# Mutating a minibinder against 3-oxoacyl-ACP reductase

The starting design was a 65-residue minibinder that laid its first strand alongside a strand of its target, 3-oxoacyl-ACP reductase from Alteromonadaceae. Its second helix rested against a target helix.

Target sequence, possibly one domain of the protein: MTDEKAISNAFREVQKGVTAKRWPALYGLVNSAGIMAEAVLPMTSGETLKQQMAVNFFAPYQHMQLASRLMSRQKAGSIVNIVSQVGELGSSGMSAYAASKAALTGATKSLAKELAPKGIRVNAVAPGFIDTALTSHYDDPAKQKVYGRIELRRGGTAKEVADAVLYLLSSHASYTTGHVLPVDGLFCP

Starting binder: MSDDDRVMVLLFFRDEDGELRVLIAILRNGEISALDEDLRDAVIAALYGEPTKPSNVIELPVIRR

Computed backbone of the complex, before any changes:
Amino acid sequence: MTDEKAISNAFREVQKGVTAKRWPALYGLVNSAGIMAEAVLPMTSGETLKQQMAVNFFAPYQHMQLASRLMSRQKAGSIVNIVSQVGELGSSGMSAYAASKAALTGATKSLAKELAPKGIRVNAVAPGFIDTALTSHYDDPAKQKVYGRIELRRGGTAKEVADAVLYLLSSHASYTTGHVLPVDGLFCP
Amino acid sequence: MSDDDRVMVLLFFRDEDGELRVLIAILRNGEISALDEDLRDAVIAALYGEPTKPSNVIELPVIRR
Repeated sequence: MTDEKAISNAFREVQKGVTAKRWPALYGLVNSAGIMAEAVLPMTSGETLKQQMAVNFFAPYQHMQLASRLMSRQKAGSIVNIVSQVGELGSSGMSAYAASKAALTGATKSLAKELAPKGIRVNAVAPGFIDTALTSHYDDPAKQKVYGRIELRRGGTAKEVADAVLYLLSSHASYTTGHVLPVDGLFCP
Repeated sequence: MSDDDRVMVLLFFRDEDGELRVLIAILRNGEISALDEDLRDAVIAALYGEPTKPSNVIELPVIRR
């Protein structure tokens, strides 16, 4: 279940490439790895809970541990975690997923404080309801109920989330750290 | 700007089968912006599984044991 060795191997290859000048220094990290589980409390197995935490929190945490060591050498970096408005606001039937994403929010805020002296910013993007690029249907009754809870009355796009990530990676966000940026069209439960 | 001014962004994501994937995006320092179409496409691919692989992106093989 754990990806610990695979992540270590990936960072070893990154570091080898930097040392050999195959690619430049590590500046940015985007943790978008995640899986979603939907189950009411009585149906949430211990295995589901453990997997949600391992994939959505433990793995990104290890990415940040390893990336920060490389970024510290240049005293510069930007880390962007993809969390979720479900983790920030909650949603019935999603408690394991919400907890795993809220844990990453907690780490974002704490590591932002810890890594600031090293010139490393740590922020998160919290998407709300995002329509996929492949399927966007305004006549789906279930989607229309969700849209009714969104002040912009539509799902967001993949591009809109990506633009928030790019901003937080960029020097235009140089005074922003420890922030969770909602990209949710103002979701009102 | 010279090659020495470039920087790297790592993007970690899961594909539809739950497999860990890693992209390396190589960019000029100080040019990360909302207008960087290649980085944006790489982020979209990482977040939402679109098939575009921009020319400034390398996929790092993930070795499992």

All structures and binding changes described here were computed predictions, not experimental observations.

The binder's Met8, Leu10 and Phe12 made backbone hydrogen bonds along the target's Ala25 to Ser32, while their side chains met largely nonpolar surface. On the binder's second helix, Leu39, Val43, Ile44, Leu47 and Tyr48 supplied further packing, and Arg40 formed a salt bridge with the target's Asp163.

Each candidate carried a pair of binder mutations and was compared with the incumbent, the best design so far, which it replaced only if predicted to be better.

## Methionine 8 to valine, phenylalanine 13 to histidine

This pair was predicted to be harmful. Met8 had reached the target's Val14 and Ala25, but the shorter valine lost both, including the backbone bond to Ala25. His13, like the phenylalanine, only grazed the target. A looser end to the paired strand may have been the cost.

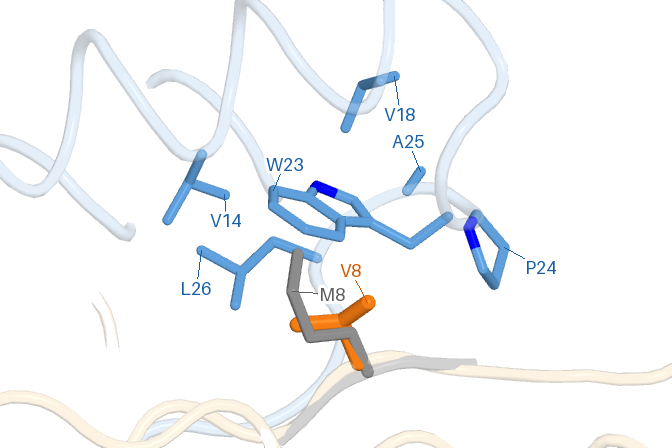
Methionine 8 to valine near the target's Val14, Trp23 and Pro24, with the old side chain gray, the new one orange and target residues blue. In every panel, a dashed line is a polar contact in that particular model; only those that persist from model to model count as bonds in the text.

## Valine 22 to serine, isoleucine 44 to asparagine

The prediction was again harmful. Ile44 had covered the target's Ala158, Lys159 and Ala162, whereas Asn44 kept only Ala158, plausibly because an amide suited this patch poorly. Ser22 remained marginal to the interface, and some packing by the binder's first strand also disappeared.

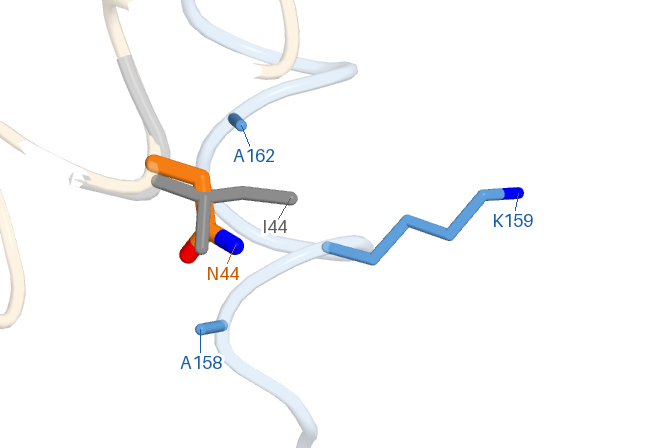
Isoleucine 44 to asparagine beside the target's Ala158, Lys159 and Ala162.

## Methionine 8 to asparagine, valine 43 to isoleucine

These mutations were predicted to be harmless, though they brought no gain. The binder adopted a different pose, with Asn8 hydrogen-bonding to the target's Ser32 and Ala33, well along the strand from Met8's partners. Ile43 kept valine's contacts with the target's Ala162, Val165 and Leu166.

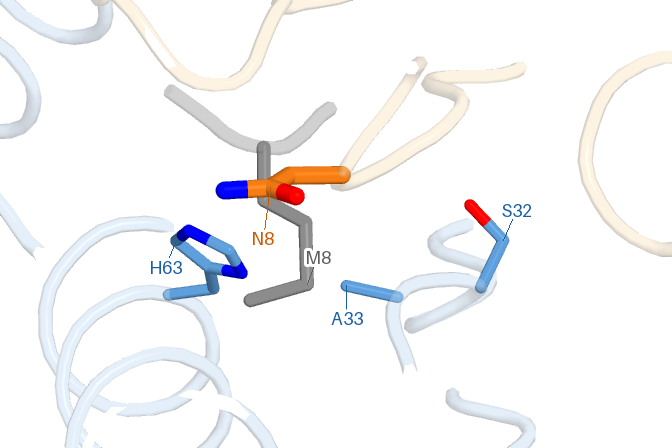
Methionine 8 to asparagine near the target's Ser32, Ala33 and His63, with the old binder laid onto the new pose.

## Valine 7 to isoleucine, leucine 11 to lysine

The candidate's mutations came out as harmful in the prediction. Val7 had touched the target's Tyr27 and Leu11 its Val30, but neither replacement held a steady contact, and the pose shifted. A charged lysine may have been a poor neighbor for Val30.

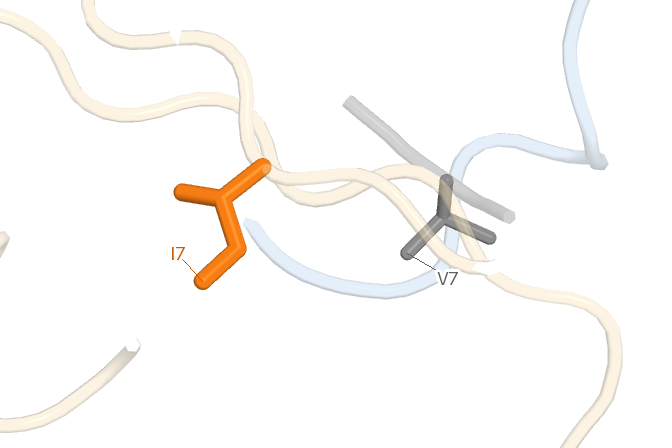
Valine 7 to isoleucine, with the old binder laid onto the new pose and no target residue close enough to draw.

## Valine 9 to glutamine, tyrosine 48 to leucine

A harmful effect was predicted, along with a different pose. Val9 had sat against the target's Gly28, while Gln9 hydrogen-bonded to its Asn31. Leu48 retained the target's Ala158 but lacked the tyrosine's reach to Ile130 and Val161. Either change could have unsettled the binder.

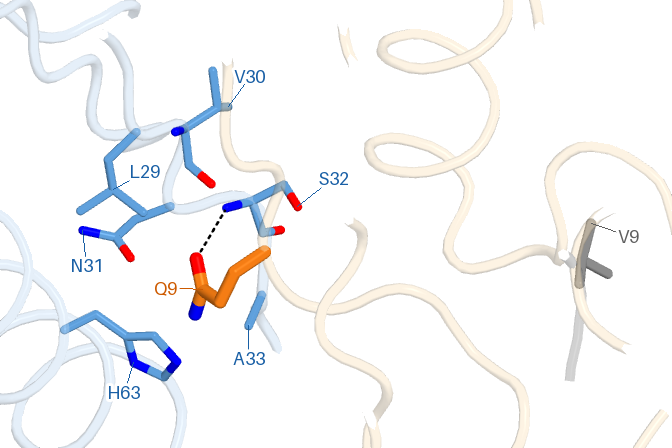
Valine 9 to glutamine near the target's Asn31 and His63, with the old binder laid onto the new pose.

## Methionine 8 to asparagine, isoleucine 24 to glutamine

This combination was predicted to be harmless, leaving the incumbent in place. Asn8 gave up the target's Val14, Trp23 and Ala25 but hydrogen-bonded to the backbone of Pro24, perhaps in compensation. Gln24 lay against the target's Trp23 as isoleucine had.

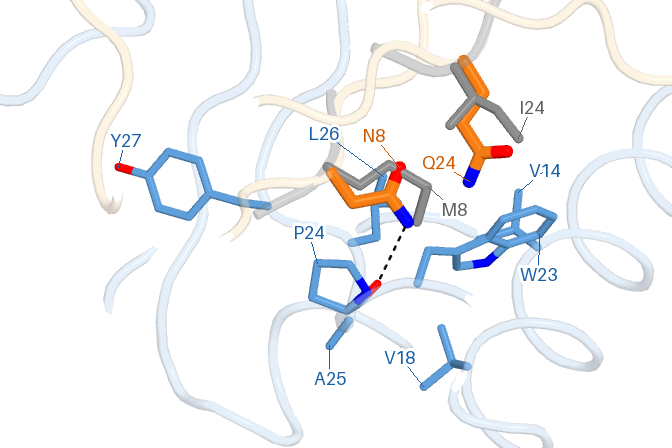
Methionine 8 to asparagine and isoleucine 24 to glutamine around the target's Trp23, Pro24 and Leu26.

## Asparagine 29 to phenylalanine, isoleucine 58 to threonine

The pair was predicted to be helpful, and the candidate became the incumbent. In the binder's first helix, Asn29 had made no lasting contact, whereas Phe29 met the target's Tyr27 and Ser171. Thr58, in a loop, lost a faint contact with the target's Trp23. The added aromatic packing was a plausible cause, though it was never tested alone.

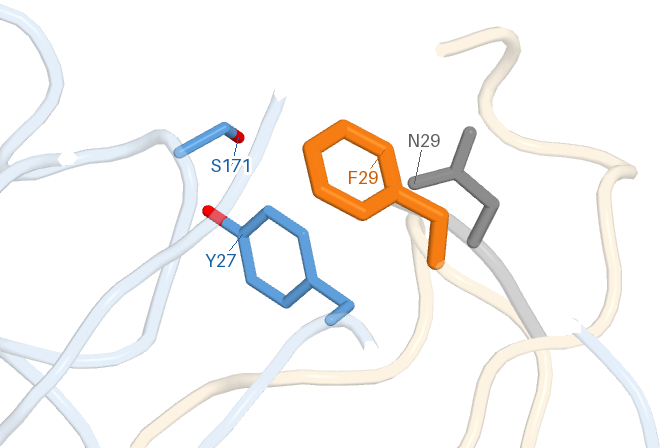
Asparagine 29 to phenylalanine beside the target's Tyr27 and Ser171.

## Serine 33 to tyrosine, isoleucine 44 to leucine

Together these were predicted to be harmful. Tyr33 settled against the target's Leu166, Tyr167, Ser170 and His172, a surface serine had hardly reached. However, Leu44 lost the target's Lys159, as Asn44 had, and the binder's Ala34 and Val43 also shed contacts. More surface covered at one spot did not ensure a better design.

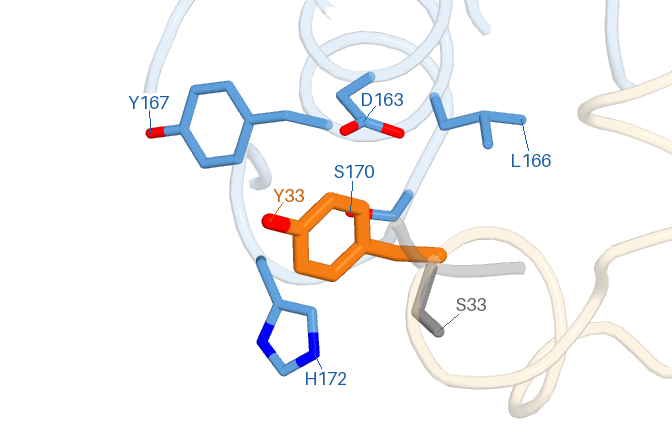
Serine 33 to tyrosine among the target's Leu166, Tyr167, Ser170 and His172.

## Isoleucine 26 to threonine, isoleucine 63 to serine

Both mutations were carried forward, as the pair was predicted to be helpful. Thr26, on the second strand, kept the target's Pro24 but dropped Trp23. Ser63 preserved the loop's backbone hydrogen bond to the target's Asn9. These contacts did not explain the gain.

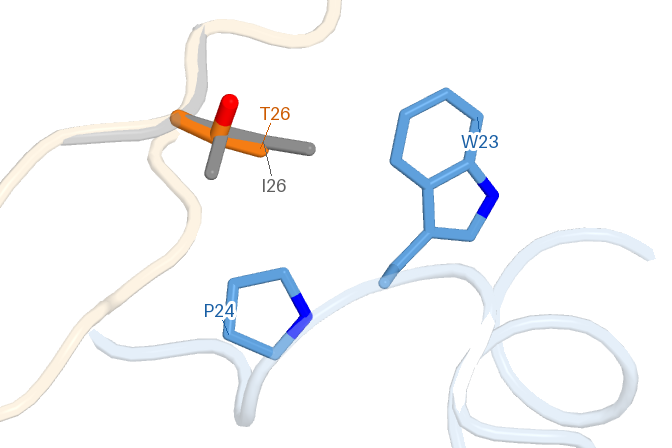
Isoleucine 26 to threonine near the target's Trp23 and Pro24.

## Methionine 8 to leucine, leucine 35 to arginine

This candidate's changes were predicted to be very harmful. The pose changed, and Leu8 touched the target's His63 with none of Met8's backbone pairing. Loop position 35 had no steady target contact before or after. The displaced strand may have accounted for the loss.

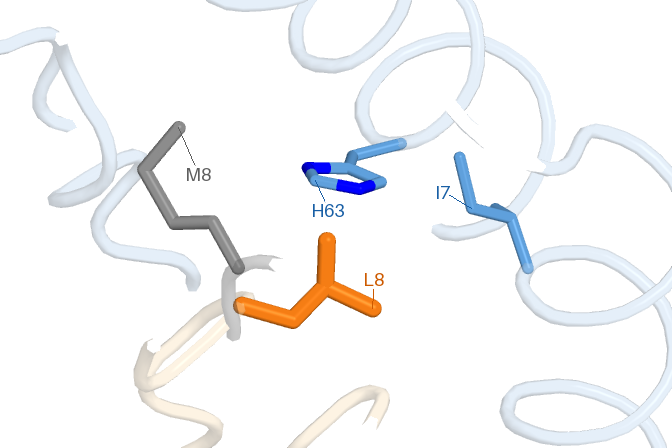
Methionine 8 to leucine near the target's Ile7 and His63, with the old binder laid onto the new pose.

## Arginine 40 to histidine, leucine 60 to isoleucine

The computed effect was harmful. His40 avoided arginine's like-charge approach to the target's Lys159 and bonded to that residue's backbone, but exchanged the Asp163 salt bridge for a hydrogen bond. Ile60 also loosened the loop's hold on the target's Ala10 and Glu13. Either loss could have outweighed the new contacts.

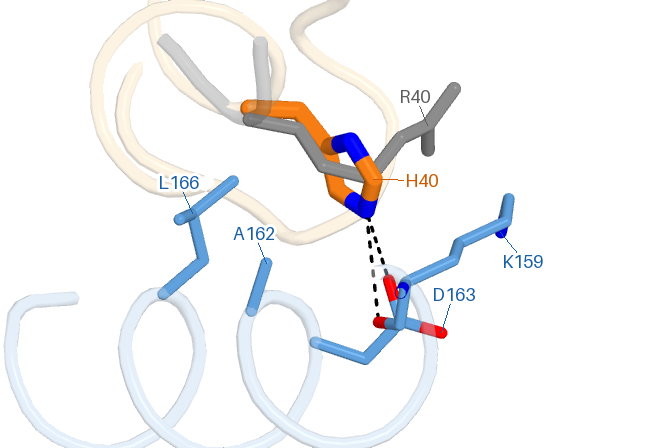
Arginine 40 to histidine beside the target's Lys159, Ala162, Asp163 and Leu166.

## Valine 9 to threonine, alanine 34 to lysine

These mutations were predicted to be severely harmful. Thr9 still lay on the target's Gly28, but may have buried a hydroxyl without a partner. Lys34 lost alanine's contact with the target's Asp163 and formed no salt bridge in return. The binder's Met1 and Met8 also lost packing.

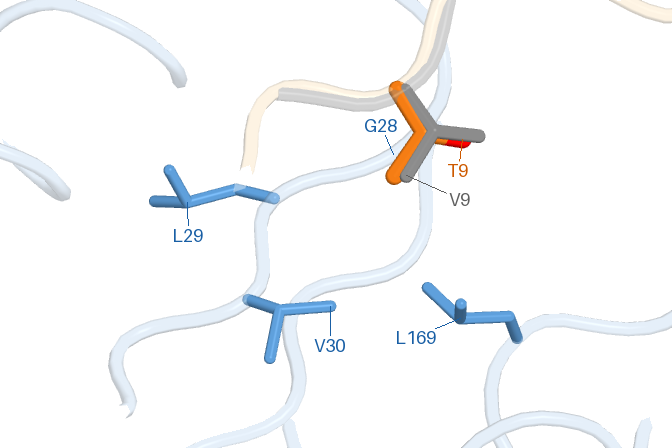
Valine 9 to threonine near the target's Gly28, Leu29, Val30 and Leu169.

## Arginine 6 to glutamate, leucine 35 to arginine

The pair was predicted to be harmless, with no advance on the incumbent. Glu6 rested on the target's Pro24 as arginine had, suggesting that charge mattered little there. Arg35 again found no steady partner, and its tolerance here made it unlikely to be the sole cause of the large loss alongside Leu8.

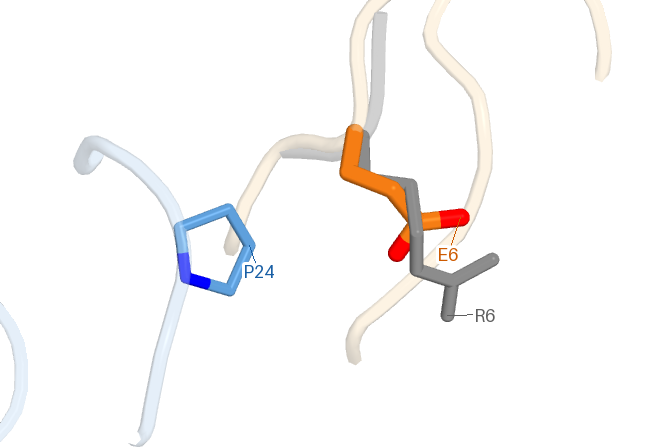
Arginine 6 to glutamate beside the target's Pro24.

## Methionine 1 to valine, leucine 23 to tyrosine

Predicted to be helpful, this pair gave a new incumbent. Val1 kept the target's Tyr27 but let go of Ala76, and neither residue at binder position 23 held a target contact. Other contacts were lost too, so the interface offered no clear explanation; an effect on the binder's own fold was possible.

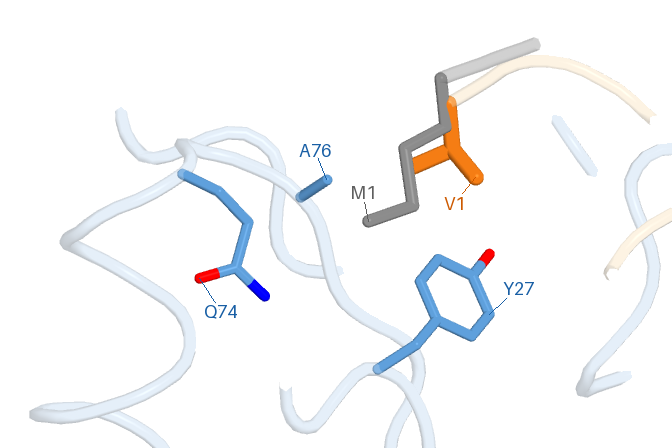
Methionine 1 to valine near the target's Tyr27, Gln74 and Ala76.

## Methionine 8 to leucine, isoleucine 24 to methionine

These substitutions were predicted to be harmful. This time Leu8 preserved the backbone pairing but missed the target's Val14 and Trp23, while Met24 kept isoleucine's contact with Trp23. Asn8 had lost the same packing without a net penalty, though it offered a hydrogen bond that leucine's side chain could not.

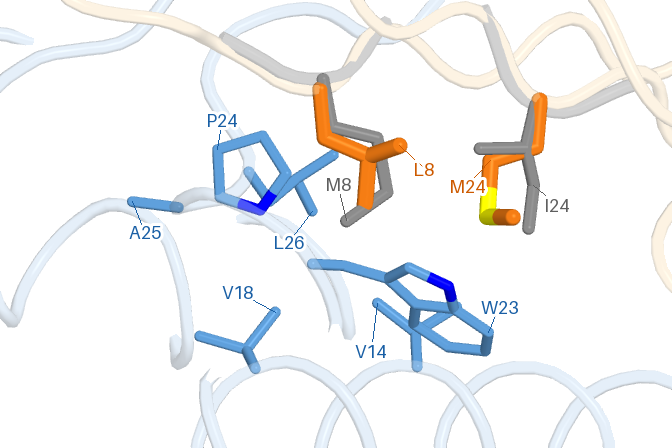
Methionine 8 to leucine and isoleucine 24 to methionine around the target's Val14, Trp23 and Pro24.

## Methionine 8 to glutamate, phenylalanine 13 to arginine

The prediction was strongly harmful. Glu8 maintained the backbone pairing but lost the target's Val14 and Trp23, and placed a charge by Pro24 and Leu26. Arg13 skimmed the target's Ser32 as phenylalanine had. Burying a carboxylate may have been costly, as may removing the binder's aromatic ring.

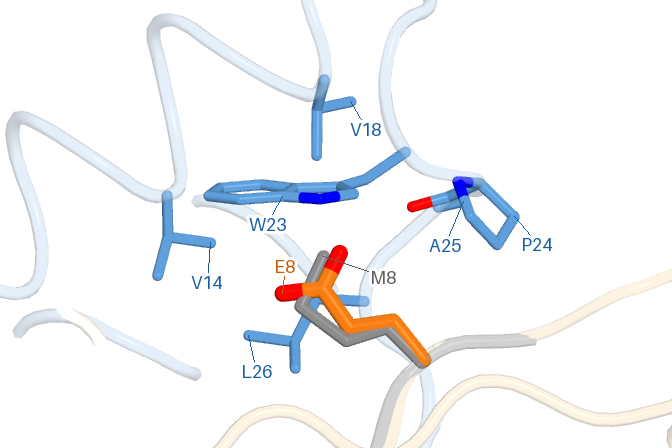
Methionine 8 to glutamate near the target's Val14, Trp23, Pro24 and Leu26.

## Leucine 39 to isoleucine, leucine 47 to arginine

This pair was predicted to be very harmful, although both positions kept their partners: the target's Leu166 for Ile39, and its Ser32 and Ile82 for Arg47. A charge beside Ile82 without a salt bridge was the likelier problem. The binder's Phe12 and Ser33 also lost hydrogen bonds, despite some gains elsewhere.

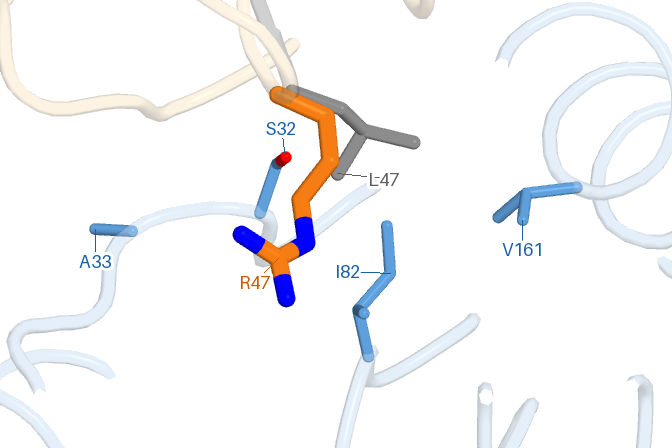
Leucine 47 to arginine among the target's Ser32, Ala33, Ile82 and Val161.

## The final design and what the target wanted

The best design combined Val1, Tyr23, Thr26, Phe29, Thr58 and Ser63. It was predicted to be far better than the start, with a confidently modelled interface.

Final binder: VSDDDRVMVLLFFRDEDGELRVYIATLRFGEISALDEDLRDAVIAALYGEPTKPSNVTELPVSRR

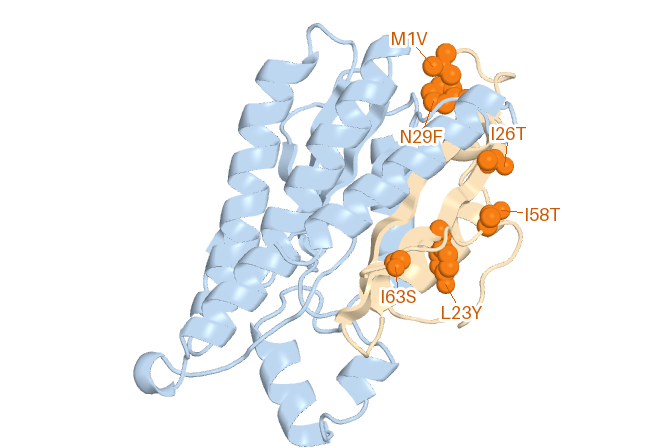
The whole final complex, with the target pale blue, the binder pale orange and side chains that differ from the start as orange spheres.

The predictions favored a binder strand paired with the target's Ala25 to Ser32, with nonpolar side chains at positions 7 to 12. Met8 reached furthest, although asparagine was tolerated there. Leu10 and Phe12 were central contacts but were never varied.

On the binder's second helix, they favored hydrophobic residues at 39, 43, 44 and 47, a long aromatic at 48, and Arg40 facing the target's Asp163. An aromatic at binder position 29, against the target's Tyr27, accompanied a gain, while positions 6 and 35 appeared permissive.

The predictions disfavored charges at binder positions 8, 11, 34 and 47, polar residues at 9, and replacement of Phe13 or Ile44. Because every mutation came with a partner, these single-position preferences remained inferences.